# Fitting a nanobody to the ATP-binding component of a cystine transporter

The chemical problem at this site is one of mixed character. Aromatic and aliphatic side chains lie close to several arginines and a glutamate, so a binder has to cover greasy surface without burying charges that have no partner. The target is the ATP-binding component of an ABC superfamily cystine transporter, and the binder is a nanobody. All structures and outcomes here are model predictions, not experimental results.

Target sequence: MSTIEVKNLTKSFNGNTVLHGVDLTVEKGEVVAIIGPSGSGKTTLLRSINLLEEPDGGTIQVGDVTIHGDQPLGRQKAAIRKLRQEVGFVFQNFNLFPHRTVLENIIEGPVVVKGEKRDVVIARARELLAKVGLKGKEDAFPKRLSGGQQQRVAIARALAMQPEVILFDEPTSALDPELVGEVLSTIRALAEENRTMVIVTHEMSFARDVANRAIFMDEGRIVEQGAAKELFANPQHPRTKLFLEKFLGEKLADEPLSYI

Starting nanobody: QVQLVESGGGLVQAGGSLRLSCAASGRTSDIYSMGWFRQAPGKERDIVAAIDFLDDSTYYADSVKGRFTISRDNAKNTVYLQMNSLKPEDTAVYYCNAMGYLEFGYILITSWGQGTQVTVSS

Predicted complex (target, then binder):
């Protein structure tokens, strides 16, 4: 049973086409990694799923809700509202309210948007903070947190909505290198809980090891996909090989020198 | 969508004052907060001040407390940053930011202005 089905999705910016009729299916419990060079369309595809980017054509289905990209979104507001409550999103830049505490950032969606009882949501938020390794940080403001801690708050915020699927948009790209591991460990733990997740990332070792399936995008198209370990070990398409050669070559050069 | 237009930047002597304005247009009913960030050359963009549209509470970075005041004019969908006792280290591009939820989703959206230059000469 698929959680996400994207069919013939198109998107242009100022007459420049970025998505050229992309098809994507994500199964319940599946972890999908989307990789590719800058400008490949991977972020645009990801953001189209929850309509942060408004498509020009095609369809997006999440659960039993379908959005038609070739029709005015203003006529689809009820469906969009339903879809967005089922789709968690973790931004590259955290997007925490800077004037609210950690706890306030996490509970906003469930309390204000979904109308859940505050005491129930606070209890959930505390459990989520413990899960992401931030027990005791409830009253801190984002400025007092490292980037890695802020991103783990953003993960807890997404989880507090109890979504059917979580989308990660380059969740470590804005982090100092020493903080990347703590965020990746959190995401890995979520993957081990059989959560449905779609991850746009440049962390190739992580994508290979955590994802069930990997998708290589280039020039607004899905070029190649398959079981993550197989795609990384034995890419078939010349563009995929070229992209991964840079990753493998860079890793090989660093590994021999640093191991000693 | 929300469009943000900043104004009020310029060149000022140390100890002087400037008032920045940010006018919001478009789907302003989606906005839950607005604020100001700044970016000096070679530095990361950093929060300066924010105002919460739900309860009008304010936030200030330690480096500007007591010198800067954020306020809003709800009738004009405009947020102001009054910058007093300016120092050379306040020199930066100042960006207006708006944050909110798009159509009752958990999707926290953020919008940025194009920035206005503030230069404080000694």
């Amino acid at each position: 049973m698929s959680t996400i089905e994207v069919k013939n999705l198109t998107k242009s910016f100022n007459g420049n086409t970025v998505l050229h009729g992309v098809d994507l299916t994500v199964e319940k419990g599946e972890v999908v990694a989307i990789i590719g060079p800058s400008g490949s369309g991977k972020t645009t595809l990801l953001r189209s799923i929850n309509l942060l980017e408004e498509p020009d054509g095609g369809t997006i289905q999440v659960g039993d809700v379908t959005i038609h990209g070739d029709q005015p979104l203003g006529r689809q507001k009820a469906a969009i509202r339903k879809l967005r409550q089922e789709v968690g999103f973790v931004f590259q830049n955290f997007n925490l309210f800077p004037h609210r505490t950690v706890l306030e950032n996490i509970i906003e969606g469930p309390v204000v948007v979904k109308g859940e009882k505050r005491d129930v949501v606070i209890a959930r938020a505390r459990e989520l903070l413990a899960k992401v390794g931030l027990k005791g940080k409830e009253d801190a403001f984002p400025k007092r947190l490292s980037g890695g801690q802020q991103q783990r708050v953003a993960i807890a915020r997404a989880l507090a909505m109890q979504p059917e699927v979580i989308l990660f948009d380059e969740p470590t790209s804005a982090l100092d290198p020493e903080l990347v591991g703590e965020v990746l460990s959190t995401i890995r733990a979520l993957a081990e809980e059989n959560r449905t997740m779609v991850i746009v990332t440049h962390e190739m070792s992580f994508a290979r090891d955590v994802a069930n399936r990997a998708i290589f995008m280039d020039e607004g198209r899905i070029v190649e996909q398959g079981a993550a370990k197989e795609l990384f070990a034995n890419p078939q398409h010349p563009r995929t090989k070229l992209f991964l050669e840079k990753f493998l070559g860079e890793k090989l050069a660093d590994e021999p020198l640093s191991y000693i | 969508q929300v469009q943000l237009v900043e104004s009020g930047g310029g060149l000022v002597q140390a100890g002087g004052s400037l008032r920045l304005s940010c006018a919001a247009s478009g789907r302003t009913s989606d906005i839950y907060s607005m604020g100001w960030f700044r970016q000096a050359p070679g530095k990361e963009r950093d929060i300066v001040a924010a105002i919460d549209f739900l309860d009008d509470s304010t936030y200030y970075a330690d480096s500007v407390k007591g010198r800067f005041t954020i306020s809003r004019d709800n009738a004009k969908n405009t947020v102001y940053l009054q910058m007093n006792s300016l120092k050379p280290e306040d020199t930066a591009v100042y960006y207006c930011n708006a944050m909110g939820y798009l159509e009752f989703g958990y999707i926290l959206i953020t919008s940025w202005g194009q920035g206005t230059q503030v230069t404080v000469s000694s």

Numbering is sequential along each chain, without an antibody numbering scheme. Each step makes one or more replacements in the current lead, meaning the best nanobody so far, and is judged against it.

## The loop from N95 to R100

We begin with M99E. The binder's M99, in CDR3, lies against the target's N95, L96, F97 and P98. The predicted effect on binding is an impairment. The variant has no reliable pose, so there are no new contacts to read, but a carboxylate probably pays heavily to shed water against this largely nonpolar stretch.

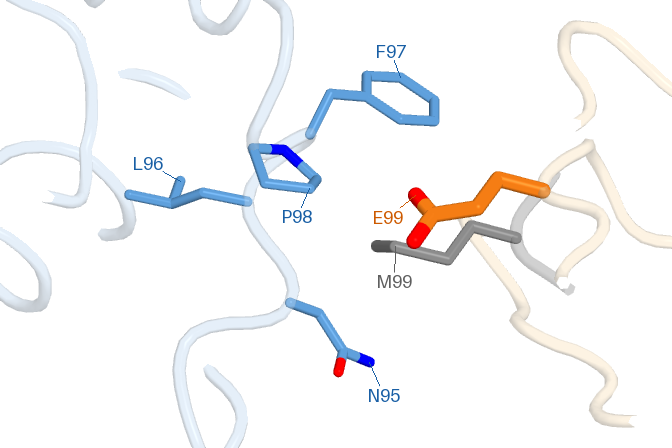
M99E beside target N95, L96, F97 and P98, with the old side chain gray, the new one orange and the target's residues blue. The close-ups each come from a single predicted structure, whose polar contacts are dashed; some don't hold up in repeat predictions, and the text doesn't count them.

A50G removes the CDR2 methyl group that rests on the target's H99. Versus the current lead, still the starting design, this variant is probably the weaker binder. Its placement is again uncertain. Glycine may cost both a small packing contact and some rigidity in the strand.

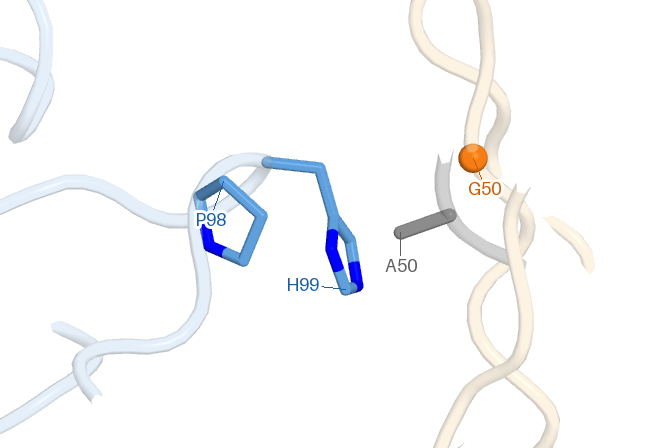
A50G near target P98 and H99.

## The CDR3 tip and the surface around R84

G105P replaces a CDR3 glycine that only grazes the target's R84 and V113. With proline there, the binder is predicted to bind less tightly, and no trustworthy pose emerges. Proline restricts the backbone and removes an amide hydrogen, either of which could disturb the turn of the loop.

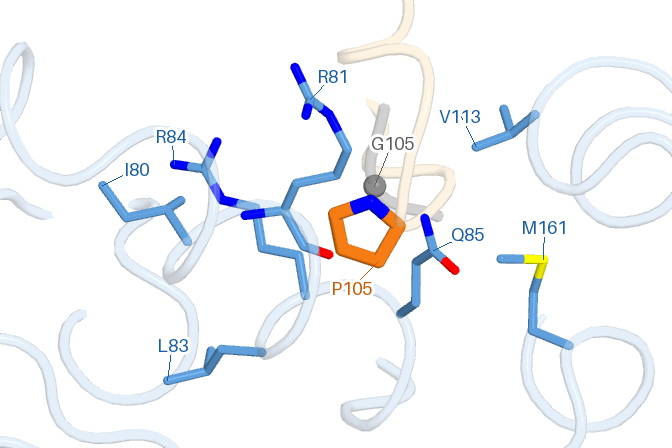
G105P laid onto the earlier design's pose, with target residues including R81, R84, Q85 and V113.

The next step pairs Y59W in CDR2 with F104G in CDR3. The tyrosine sits against the target's H99, and the phenylalanine against its R81. With both replacements present, the binder's hold is expected to tighten, and this becomes the current lead.

W59 keeps the contact with target H99, while G104 just brushes target R81, Q85 and V113. Elsewhere, binder D46 gains a salt bridge to target K143, and the backbone of binder L108 gains a hydrogen bond to target N95. A broader ring and a less encumbered loop may let the nanobody seat better, though we cannot separate their contributions.

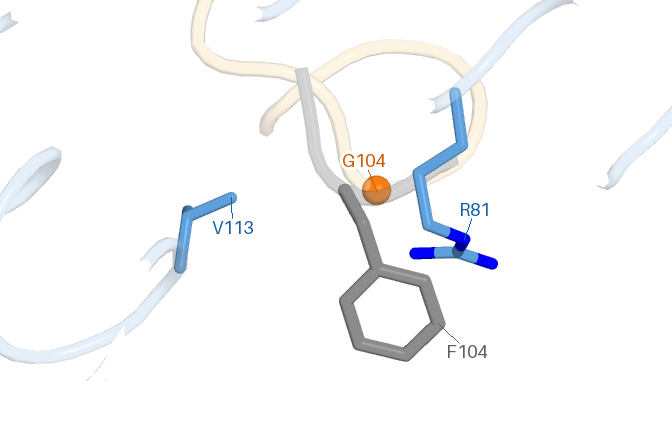
F104G near target R81 and V113.

L102F enlarges a CDR3 leucine that packs against the target's L52 and R84. The prediction places it below the current lead. Phenylalanine reaches the same two residues, but the binder's framework I47 loses contact with target P98. Perhaps making room for the ring tilts the nanobody.

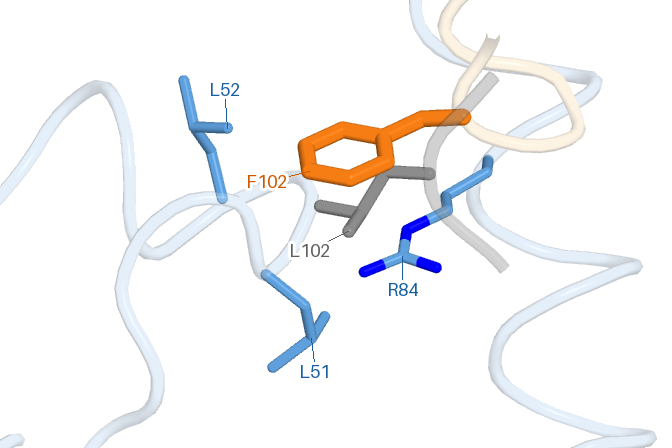
L102F with target L51, L52 and R84.

## Around R100, R157 and R84

D52G, L54W and L108R come together. In CDR2, D52 hydrogen-bonds to the target's H99 and forms a salt bridge with its R100, while L54 has no lasting contact. In CDR3, L108 packs against target N95 and F97 and makes the backbone hydrogen bond to N95. Relative to the current lead, the computed outcome is a loss.

Neither G52 nor W54 engages the target steadily. R108 still touches target F97, but it loses N95 and brings a positive charge close to target R157. Binder Y32 picks up a hydrogen bond to target R100, apparently too little to compensate. The missing salt bridge and the new repulsion are both plausible causes.

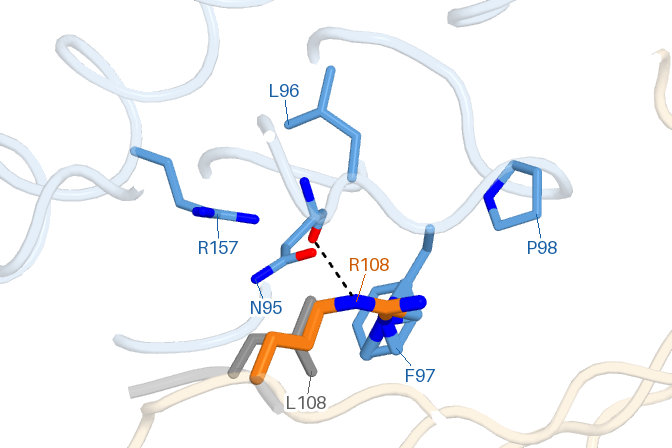
L108R with target N95, L96, F97, P98 and R157.

G105D returns to the glycine that skims target R84 and V113. Its modelled effect on binding is an impairment. The aspartate does pack against R84 and form a salt bridge with it, and binder L108 gains contact with target F91. However, binder L102 leaves target L52, binder I107 leaves target F91, and the L108 backbone loses its bond to target N95. As with proline, I suspect the loop needs the conformational freedom of glycine, which is worth more here than an ion pair.

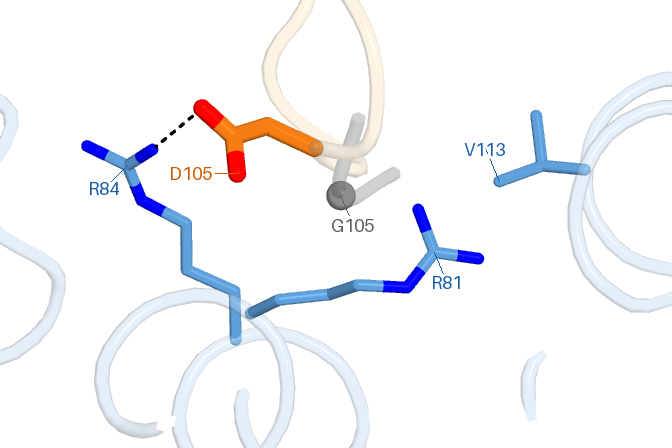
G105D with target R81, R84 and V113.

## CDR1 and CDR3 around F97 and E108

R27G and M99L are tested as a pair. The binder's R27, in CDR1, forms a salt bridge with target E54, and its M99 now rests on target F97 and P98. This variant is probably a weaker binder than the current lead, and it has no dependable pose. Branched leucine may fit less well than flexible methionine, but the removal of the salt bridge could equally be responsible.

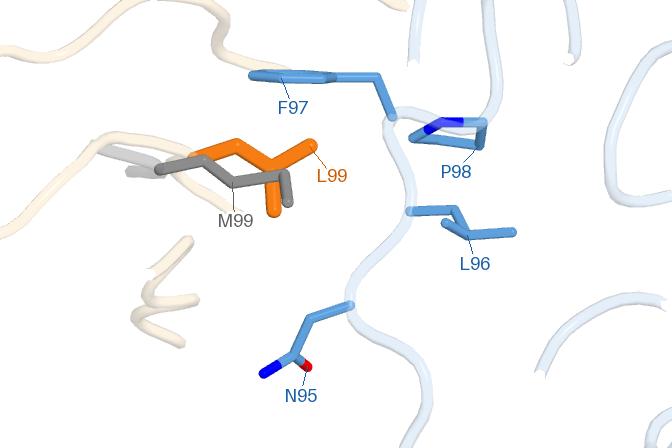
M99L beside target N95, L96, F97 and P98.

Y32P, L102V and Y106N shrink three side chains. In the current lead, Y32 touches target V112, L102 touches target L52 and R84, and Y106 touches target G109, A158 and M161. With these replacements, the binder is predicted to bind about as tightly, so the lead is unchanged.

P32 now meets target F97, V102 keeps only R84, and N106 keeps only M161. Either the large side chains are not essential in this pose, or gains and losses cancel.

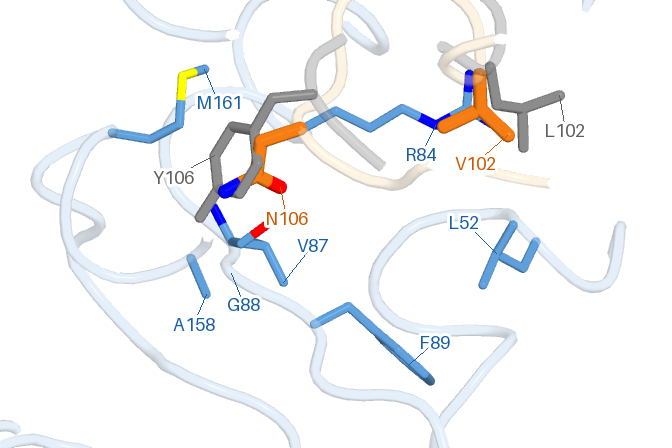
Y106N and L102V with target residues including L52, R84, A158 and M161.

Y101R replaces a CDR3 ring that lies against the target's F97 and E108. With arginine present, the binder's hold is expected to tighten, and the variant takes over as the current lead. R101 forms a salt bridge with target E108 and packs against target V113. The likely advantage is that its charged tip pairs with the acid while its aliphatic stem still offers nonpolar contact.

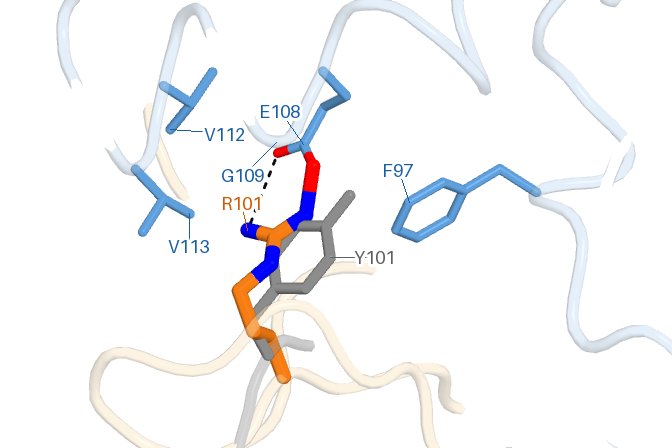
Y101R with target F97, E108, G109, V112 and V113.

## CDR3 between E108 and N95

L108H changes the binder leucine that packs against target N95 and F97 and bonds to N95 through its backbone. The prediction puts it far below the current lead, with no reliable pose. A flat, polar imidazole may be a poor substitute for leucine in this particular arrangement of the loop.

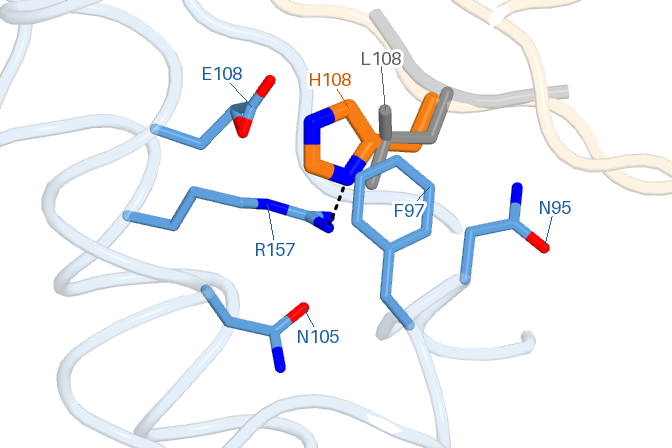
L108H with target N95, F97, N105, E108 and R157.

F53Y, R101F and T110N follow. The binder's F53 has no persistent contact, its R101 pairs with target E108 and touches V113, and its T110 barely reaches target N95. Against the current lead, the computed outcome is a loss.

Y53 remains out of steady contact, and N110 is as marginal as the threonine was. F101 keeps target V113 but cannot make the salt bridge, while binder Y32 gains contact with target V112. The lost ion pair is the obvious suspect in this combination, though it is not tested alone.

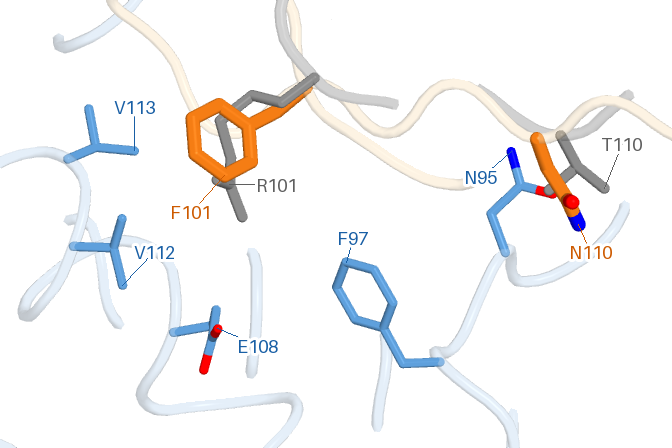
R101F and T110N with target N95, F97, E108, V112 and V113.

R101F, L108H and I109F are now combined. Beforehand, R101 engages target E108 and V113, L108 engages target N95 and F97, and I109 lightly touches target L52 and N95. The predicted effect is a large improvement, and this becomes the current lead.

F101 now packs against target F97 and E108. H108 only grazes target L52, and F109 makes no steady contact. Binder E103 trades a backbone hydrogen bond to target R84 for packing and a salt bridge with it, and binder Y106 gains target F91.

Two of these replacements have already appeared in variants that fared worse, so context matters. My reading is that CDR3 settles differently, with the histidine moved away from target F97 and the ring at 101 moved onto it. I109F may enable that, but no variant isolates it, and its contacts offer no explanation.

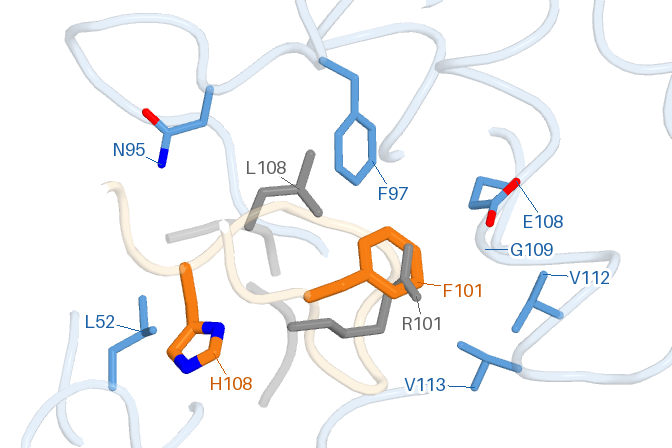
R101F and L108H with target residues including L52, N95, F97 and E108.

I107Y replaces a CDR3 isoleucine that now packs against target N95, L96 and F97 and makes a backbone hydrogen bond to N95. Versus the current lead, the variant is probably a much weaker binder. The pose shifts, and Y107 makes only glancing contact with target F91 and R157. Binder Y32 also loses its packing against target F97 and E108 and its hydrogen bond to E108. The tyrosine is probably too long for the space that isoleucine fills.

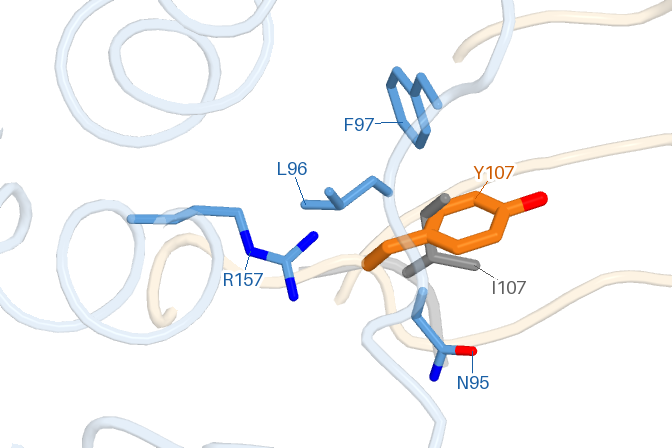
I107Y with target N95, L96, F97 and R157.

## What the site asks of a binder

The best design overall is the lead produced by R101F, L108H and I109F. It differs from the start by Y59W, Y101F, F104G, L108H and I109F, has a confidently modelled interface, and is predicted to bind far better.

Final nanobody: QVQLVESGGGLVQAGGSLRLSCAASGRTSDIYSMGWFRQAPGKERDIVAAIDFLDDSTWYADSVKGRFTISRDNAKNTVYLQMNSLKPEDTAVYYCNAMGFLEGGYIHFTSWGQGTQVTVSS

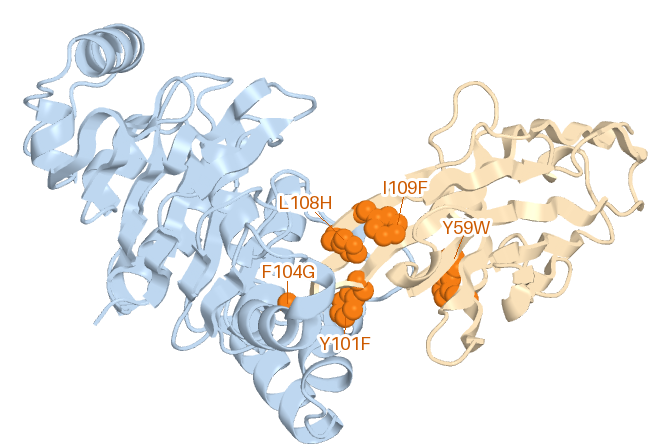
The whole final complex, with the target pale blue, the binder pale orange and the side chains that differ from the start as orange spheres.

The predictions favor close, mostly nonpolar cover for the target's loop from N95 to H99. Binder Y32, M99, F101 and I107 surround target F97, with the I107 backbone bonded to target N95. Binder F37, I47 and M99 cover target P98, while I47, A50 and W59 meet target H99. Methionine at 99, alanine at 50 and a compact aliphatic residue at 107 are the choices to keep.

Around that core, the predictions favor acids facing the target's basic residues: binder D52 with R100, D46 with K143 and E103 with R84. Target E108 can take an arginine at binder position 101 or, in the final arrangement, packing from phenylalanine and a hydrogen bond from binder Y32. Binder Y106 bonds to target N50 and packs against F89 and F91, although an earlier pose tolerates a smaller residue there in one combination.

The predictions argue against a charge at binder position 99, large rings at 102 or 107, giving up the glycine at 105, and probably a positive charge near target R157. Positions 101 and 108 are best judged together with the rest of CDR3, since the same side chains appear in both weaker and stronger predicted binders.